The target was prefoldin subunit 4 from Miridae: MTTIKSPEGDTEVNVLLEDQKKINRFARLHAKNDEISQEINDKKNELKNLDDAIDEMELMDDDEEVPFVVGESHIFETAATAKENIENIKKKVLDSIGDLQKTIDEQNAEMSNLKAELYAKFGNNINLEKED

The starting binder was an antibody Fv, numbered sequentially along each chain: VH: QVQLQQSDAELVKPGASVKISCKASGYTFTQYRLHWAKQKPEQGLEWIGYIDPKKGKMKYNEKFKGKATLTADKSSSTAYMQLNSLTSEDSAVYFCKRNHIDHWGQGTTLTVSS VL: DIQMTQSPASLSVSVGETVTITCRASENSSYNVAWYQQKQGKSPQLLVYAAIVLADGVPSRFSGSGSGTQYSLKINSLQSEDFGSYYCQHALHGQYTFGGGTRLEIK

The predicted pose of the binder on its target:
Amino acid sequence: MTTIKSPEGDTEVNVLLEDQKKINRFARLHAKNDEISQEINDKKNELKNLDDAIDEMELMDDDEEVPFVVGESHIFETAATAKENIENIKKKVLDSIGDLQKTIDEQNAEMSNLKAELYAKFGNNINLEKED
Amino acid sequence: QVQLQQSDAELVKPGASVKISCKASGYTFTQYRLHWAKQKPEQGLEWIGYIDPKKGKMKYNEKFKGKATLTADKSSSTAYMQLNSLTSEDSAVYFCKRNHIDHWGQGTTLTVSS
Amino acid sequence: DIQMTQSPASLSVSVGETVTITCRASENSSYNVAWYQQKQGKSPQLLVYAAIVLADGVPSRFSGSGSGTQYSLKINSLQSEDFGSYYCQHALHGQYTFGGGTRLEIK
């Protein structure tokens, strides 16, 4: 929640249009960070499931067949091929987590800059801290 | 709460055998492989092997084939590692570890002394 | 078997500094790298898995990075509880190889 108070005195602290744009940008980045954080958590759960699948397949003979879903059809692959396919999926999930984390890092840096600018101008008259 | 409780420290003579236990609790024992690792004093970690308690299948580091034998007892949720033909080079702390993420036993110190 | 060459073997640093520990795999590890912290007399504890994913409960000052054959653990703004030994591990396709370790000491 963002609140602003304008103290009376020799110089008034007014909320300019540019200040309101910064406040709106901060709030938008905060909401996007929450969405991205949830997506990262979902992908971490997917990694756990992929690792469990690989663990089960490492103890199979390489030529044992397992069902593999392609669209709505099932085909049978060897355990060796299925492990390789799961590892490829795992790599894509990790690449996605890396990209998402890079985006969060960039947005946090911008949020920190915006926070510093707004606190420098408005001091204790605004609150940009995350609520629990 | 996941726990891996290892057996007590052992002091044994060269040439003997020892069997170290790792009792699992707080999870379904047969869902995860159990790994074993060796750490000599002031040295790094070495992977010994794992056992799949569900199927009774094992995989060993080649360095430890013939030295270590891994077994598991599903009824007691306990894994075992037997070490044969002990020498002073086998003096180390031995850890069991669950395969998924991070649960280690507390370690079992083995001292092989003449 | 894949080998993990970890460096440096030891570091002497002060609280508040930033530290980077590296592991080079002899072949492509495909992100199958974990990082562990071990305090003297204790079991190792997982910090990072899958090269880049922070384990639950690990402070955000720890981070993992890398791909292919080059992997790193970074510790920002060291705390007094961070001193100890650190190990990387490759774990893929029946190969489970630890790096030689890095001892992190107070300067």

Nothing was assayed, and every structure and effect on binding described here was predicted by a model.

## Trial 1

Heavy Y50R and heavy I101Y together were predicted to stabilize the complex. In CDR-H2, Tyr50 had rested against target Leu59, whereas Arg50 formed a salt bridge with target Asp55 and a hydrogen bond to its backbone. In CDR-H3, Tyr101 lost the contact that Ile101 had made with target Lys48. The pose shifted, bringing light Leu92 against target Asp51 and Ile54. Arginine plausibly suited this acidic stretch of helix, although neither edit was tested alone. Both were carried forward into the parent sequence.

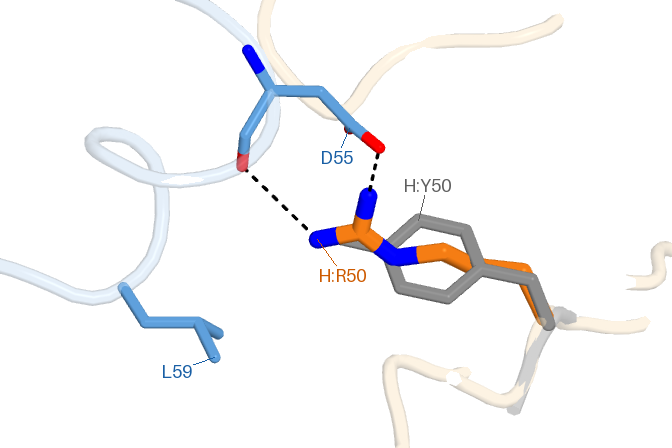
Heavy Y50R near target Asp55 and Leu59, with the old binder overlaid on the new pose, the old side chain in gray, the new one in orange and target residues in blue. The close-ups each come from a single predicted structure, whose polar contacts are dashed; the text counts only contacts that most of the models share.

## Trial 2

Under heavy N99R and heavy H100Y, both in CDR-H3, the predicted affinity fell. Arg99 replaced the hydrogen bond from Asn99 to target Asp52 with a salt bridge. His100 had touched target Lys48 and hydrogen-bonded to Asp52, but Tyr100 found no lasting partner. Light Leu92 also left target Asp51 and Ile54. The new charge pair apparently did not offset these losses, and neither edit was kept.

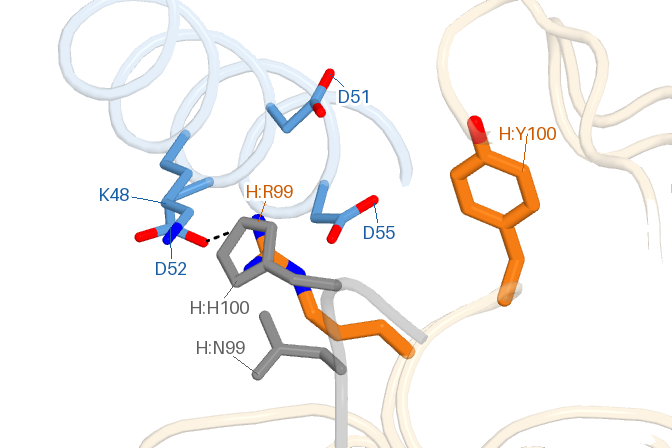
Heavy N99R and H100Y with target Lys48, Asp51, Asp52 and Asp55.

## Trial 3

With light S30V and light L92Y, the binder was expected to hold the target more loosely. Position 30 in CDR-L1 only grazed the target with either side chain. In CDR-L3, Tyr92 gave up leucine's contacts with target Asp51 and Ile54, instead lying against and hydrogen-bonding to Glu87. The pose moved, and heavy Arg50 lost its salt bridge to target Asp55. The ring may have fitted the leucine site poorly, though its effect was not isolated. The parent sequence was retained.

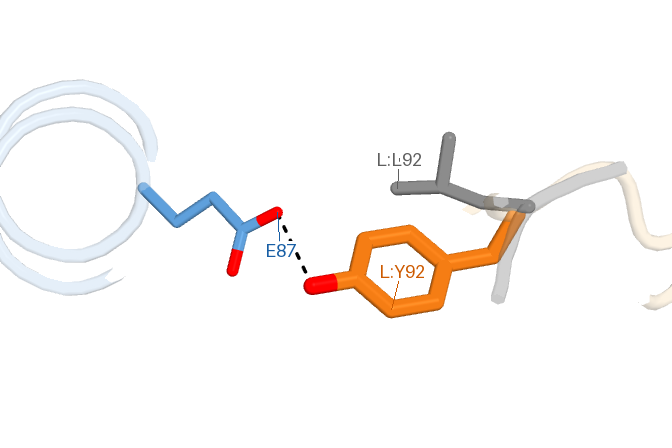
Light L92Y near target Glu87, with the old binder overlaid on the new pose.

## Trial 4

Introducing light A55E gave essentially no change in predicted binding. Neither alanine nor glutamate at this CDR-L2 position engaged the target persistently. Elsewhere, heavy Arg33 parted from target Asp52, light Leu92 from Asp51 and light Tyr96 from Asp55, which suggested that these particular contacts could lapse at little cost. The edit was not adopted.

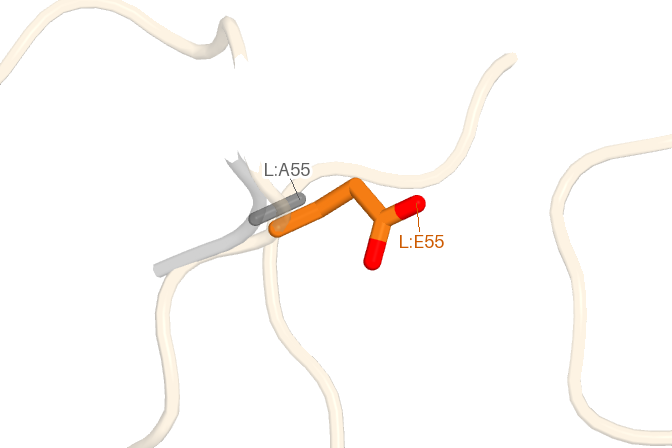
Light A55E, with no target residue close enough to be drawn.

## Trial 5

The computed change in binding for heavy R50H with light L92F was a decrease. The shorter, largely neutral His50 kept neither the salt bridge nor the backbone hydrogen bond that Arg50 had made to target Asp55. Phe92, like the earlier tyrosine, lay against target Glu87 instead of Asp51 and Ile54. The pose shifted, and heavy Arg33 also let go of target Asp55. Either edit could have been responsible, and both were discarded.

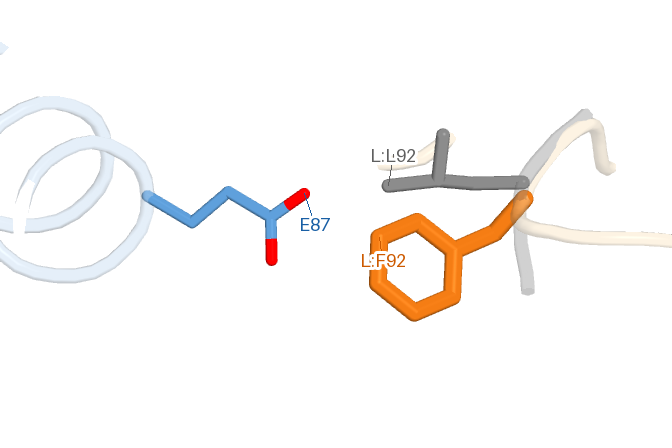
Light L92F near target Glu87, with the old binder overlaid on the new pose.

## Trial 6

Modelled binding worsened with heavy D102S and light H93I. Asp102 in CDR-H3 had only brushed target Lys48, and Ser102 made no stable contact. His93 in CDR-L3 had leaned on target Ile54 and Glu87 while hydrogen-bonding to Glu58 and Glu87. Ile93 lay against target Ile54, Asp55 and Glu58 without those bonds. A purely nonpolar side chain probably suited these carboxylates less well, although the heavy edit may have contributed. Neither edit was kept.

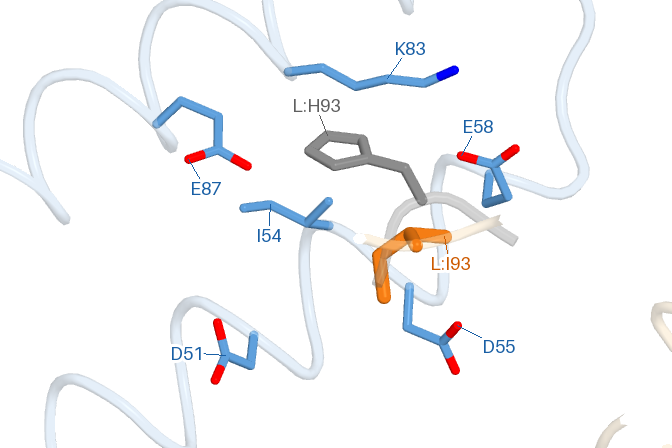
Light H93I among target Ile54, Asp55, Glu58 and Glu87.

## Trial 7

Light S30A and light G94L left the predicted stability of the complex about the same. Ala30 lost serine's marginal contact with target Glu87. In CDR-L3, Gly94 had scarcely reached target Glu58, whereas Leu94 settled against both Glu58 and Leu59. The added contact brought no net benefit in this pairing, and the parent sequence stood.

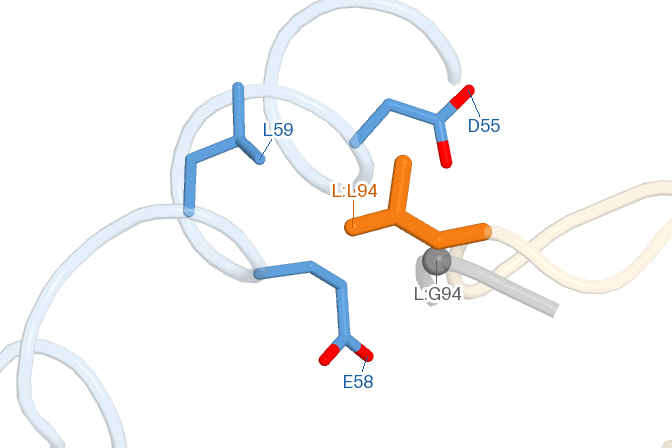
Light G94L with target Asp55, Glu58 and Leu59.

## Trial 8

Under heavy H100Y and light Y96H, the computed affinity declined. This time Tyr100 was extensively engaged, touching target Lys48, Asp51 and Asp52 and hydrogen-bonding to Asp52, Asp55 and the helix backbone. In CDR-L3, His96 lost the hydrogen bond from Tyr96 to target Asp55, and light Asp56 lost a salt bridge to target Lys44. The contacts did not readily explain the result, since the Tyr96 bond had also lapsed in trial 4 without evident penalty. Both edits were dropped.

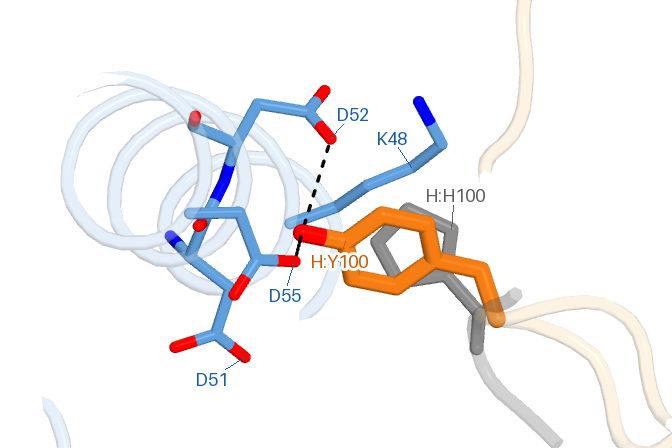
Heavy H100Y with target Lys48, Asp51, Asp52 and Asp55.

## Trial 9

With light Y31H and light V53I, the binder was predicted to hold the target more tightly. In CDR-L1, His31 preserved tyrosine's contact with target Leu94 but not that with Lys91. In CDR-L2, Ile53 stayed against target Lys44, as valine had, and also reached Leu94. Light His93 gained contact with target Lys83, while light Asp56 lost its salt bridge to Lys44. Isoleucine's extra carbon may have improved the nonpolar fit around target Leu94, but the edits were not separated. Both entered the parent sequence.

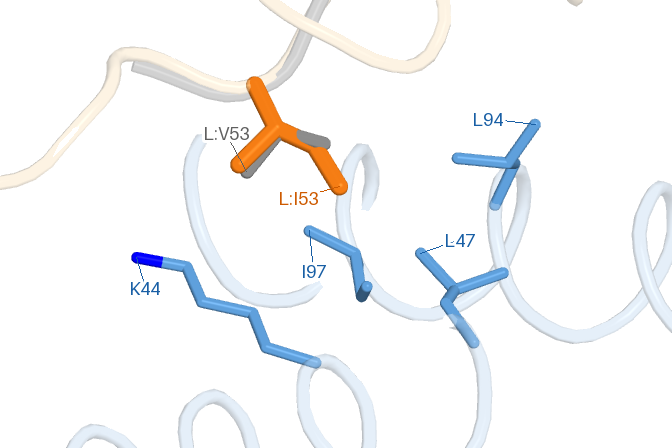
Light V53I with target Lys44, Leu47, Leu94 and Ile97.

## Trial 10

Introducing heavy Y32H and heavy H100R resulted in a predicted loss of binding. Position 32 in CDR-H1 had no consistent target contact before or after. Arg100 exchanged histidine's contacts with target Lys48 and Asp52 for a salt bridge to Asp51, which placed its positive charge near target Lys90. Heavy Asn99 lost its hydrogen bond to target Asp52, and light Leu92 left Asp51 and Ile54. Repulsion and disturbed neighbors may have outweighed the new bridge. Neither edit was kept.

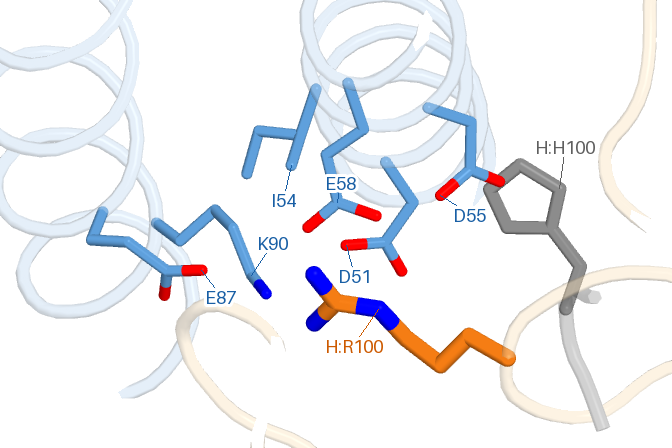
Heavy H100R near target Asp51, Asp55 and Lys90, with the old binder overlaid on the new pose.

## Trial 11

For heavy H100R alone, the computed change in binding was a decrease. Arg100 formed salt bridges with target Asp51 and Asp55, but again sat close to Lys90, and the hydrogen bonds from heavy His100 and Asn99 to target Asp52 disappeared. This edit was therefore unfavorable even without Y32H. As the tyrosine variants had also fared worse, the site seemed to prefer compact histidine to larger side chains, with like-charge repulsion a possible added cost for arginine. The parent sequence was retained.

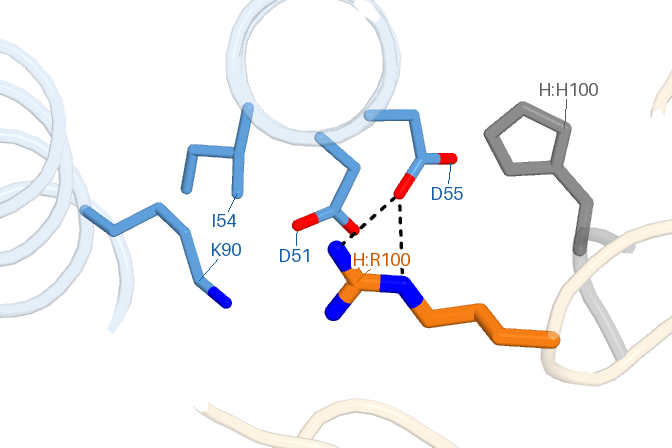
Heavy H100R near target Asp51, Ile54, Asp55 and Lys90, with the old binder overlaid on the new pose.

## Trial 12

Modelled binding held roughly steady with heavy R33N and heavy D102E. In CDR-H1, Arg33 had formed salt bridges with target Asp52, Asp55 and Glu56. Asn33 gave these up, but stayed against Asp55 and hydrogen-bonded to its backbone. The longer Glu102 reached target Lys48 in a salt bridge that Asp102 had not made. The edits might have offset each other or each mattered little, and neither was adopted.

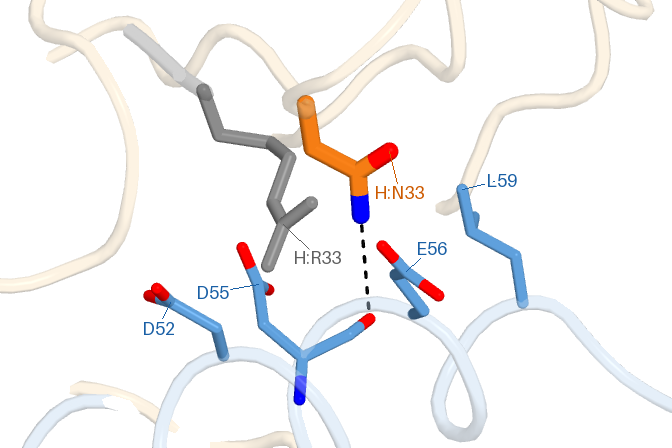
Heavy R33N with target Asp52, Asp55, Glu56 and Leu59.

## Trial 13

Light A91Y was predicted to stabilize the complex. Ala91 in CDR-L3 had made no lasting target contact, and Tyr91 only grazed target Asp51, while light Ala50 lost contact with target Leu94. These contacts did not account for the gain. The ring may have filled space or supported the loop, but this remained conjecture. The edit was carried into the parent sequence.

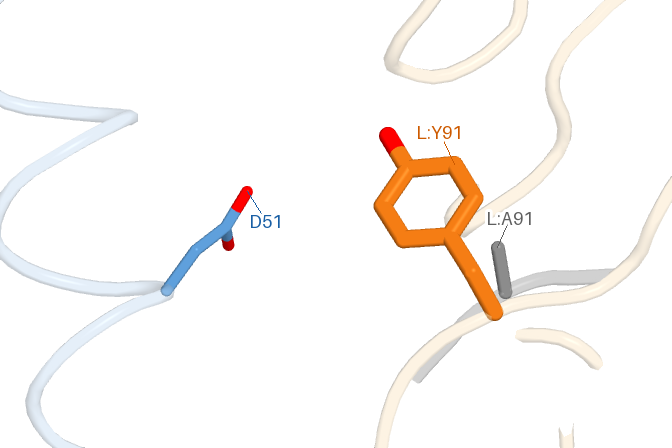
Light A91Y beside target Asp51.

## Trial 14

Under heavy Q31D and heavy D102E, the predicted affinity hardly moved. Position 31 in CDR-H1 did not engage the target with either side chain. Glu102 again formed a salt bridge with target Lys48, while heavy His100 left that lysine for target Asp51 and Asp55. The bridge had now appeared in different pairings without a net gain, perhaps because it displaced other contacts or competed with water. Neither edit was kept.

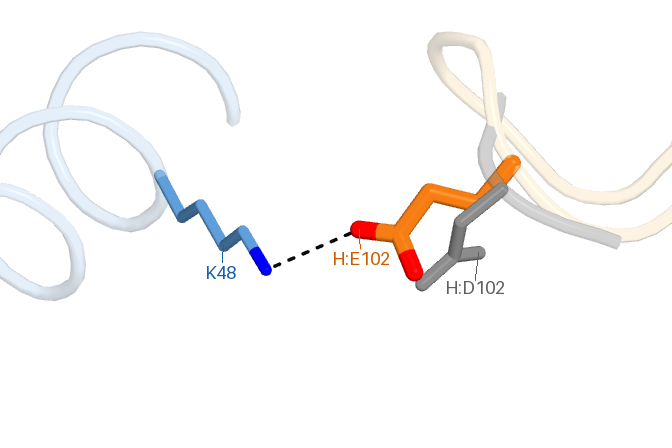
Heavy D102E beside target Lys48.

## Trial 15

With light L92R and light G94S, the binder was expected to hold the target far more loosely. Arg92 still touched target Ile54 and formed salt bridges with Asp51 and Asp55, but brought a positive charge close to Lys90. Ser94 lost the backbone hydrogen bond that Gly94 now made to target Glu58. Light His93 also came away from target Ile54 and Lys83. Either edit could have disrupted the fit of CDR-L3, and both were discarded.

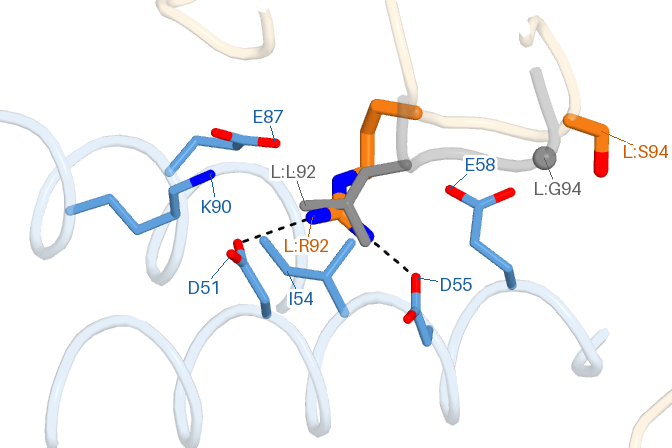
Light L92R and G94S with target Asp51, Ile54, Asp55, Glu58 and Lys90.

## Trial 16

Introducing light A55E and light L92R led to a large predicted loss of binding. Glu55 again made no persistent target contact. Arg92 once more bridged target Asp51 and Asp55 close to Lys90, while heavy Arg50 lost its salt bridge to Asp55 and light His93 left Ile54. Because A55E alone had been about neutral in an earlier parent sequence, L92R was the likely cause. Together with the aromatic variants, this suggested that the site favored a moderately sized aliphatic side chain, and that charge near target Lys90 was especially costly. Neither edit was kept.

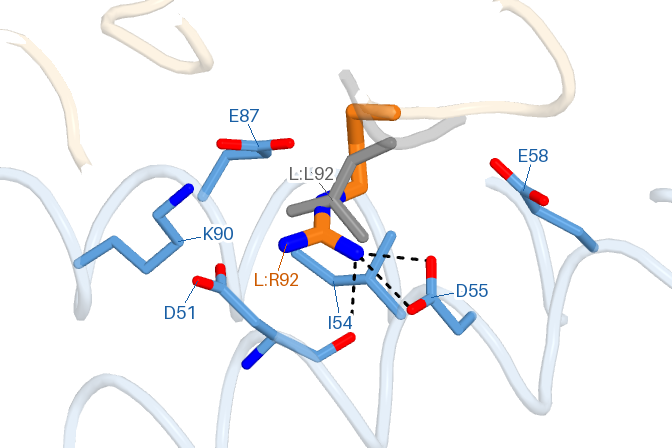
Light L92R with target Asp51, Ile54, Asp55 and Lys90.

## Trial 17

For heavy R33N alone, the computed change in binding was negligible. Asn33 lost arginine's salt bridges to target Asp55 and Glu56, but remained against Asp55 and hydrogen-bonded to its backbone. A positive charge thus appeared dispensable here, at least when a polar contact replaced it. The parent sequence was retained.

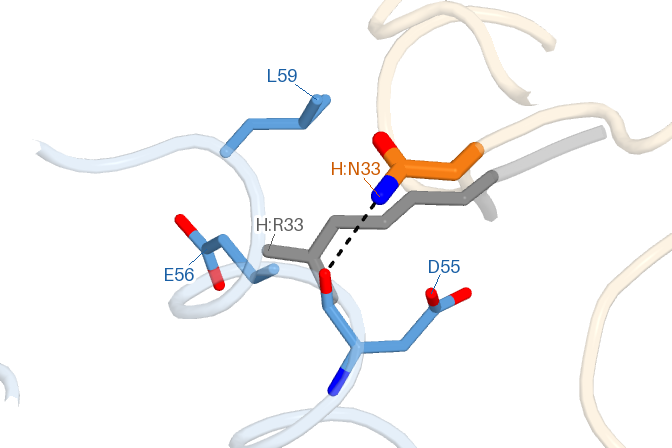
Heavy R33N near target Asp55, Glu56 and Leu59, with the old binder overlaid on the new pose.

## Final design and target preferences

The best design, from trial 13, carried heavy Y50R and I101Y and light Y31H, V53I and A91Y: VH: QVQLQQSDAELVKPGASVKISCKASGYTFTQYRLHWAKQKPEQGLEWIGRIDPKKGKMKYNEKFKGKATLTADKSSSTAYMQLNSLTSEDSAVYFCKRNHYDHWGQGTTLTVSS VL: DIQMTQSPASLSVSVGETVTITCRASENSSHNVAWYQQKQGKSPQLLVYAAIILADGVPSRFSGSGSGTQYSLKINSLQSEDFGSYYCQHYLHGQYTFGGGTRLEIK

Its predicted binding was far better than that of the starting binder, although the modelled interface was only moderately confident.

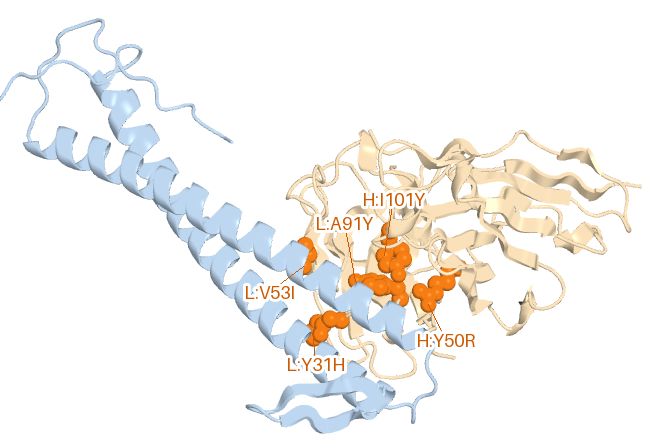
The whole final complex, with the target in pale blue, the binder in pale orange and side chains differing from the start as orange spheres.

Along the target's acidic helix, the predictions favored cationic and hydrogen-bonding partners in specific places. Heavy Arg50 paired with target Asp55 and Glu58, heavy Asn99 and His100 bonded to Asp52, and light Tyr96 bonded to Asp55 and Glu58. Light His93 supplied a polar ring between target Ile54 and Glu87. Heavy position 33 accepted either arginine or asparagine.

On the nonpolar surface, the predictions favored light Leu92 against target Ile54, and light His31 and Ile53 alongside Ile52 around target Leu94. Tyrosine at light position 91 was the only improvement traced to a single edit, though its basis was unclear.

The predictions disfavored arginine at heavy position 100 and, most strongly, at light position 92, where salt bridges to target Asp51 came with proximity to Lys90. Designs with aromatic residues at light 92, tyrosine at heavy 100 or isoleucine at light 93 also fared worse, always in combination with another edit. Additional contacts, even salt bridges, were not in themselves enough to improve predicted binding.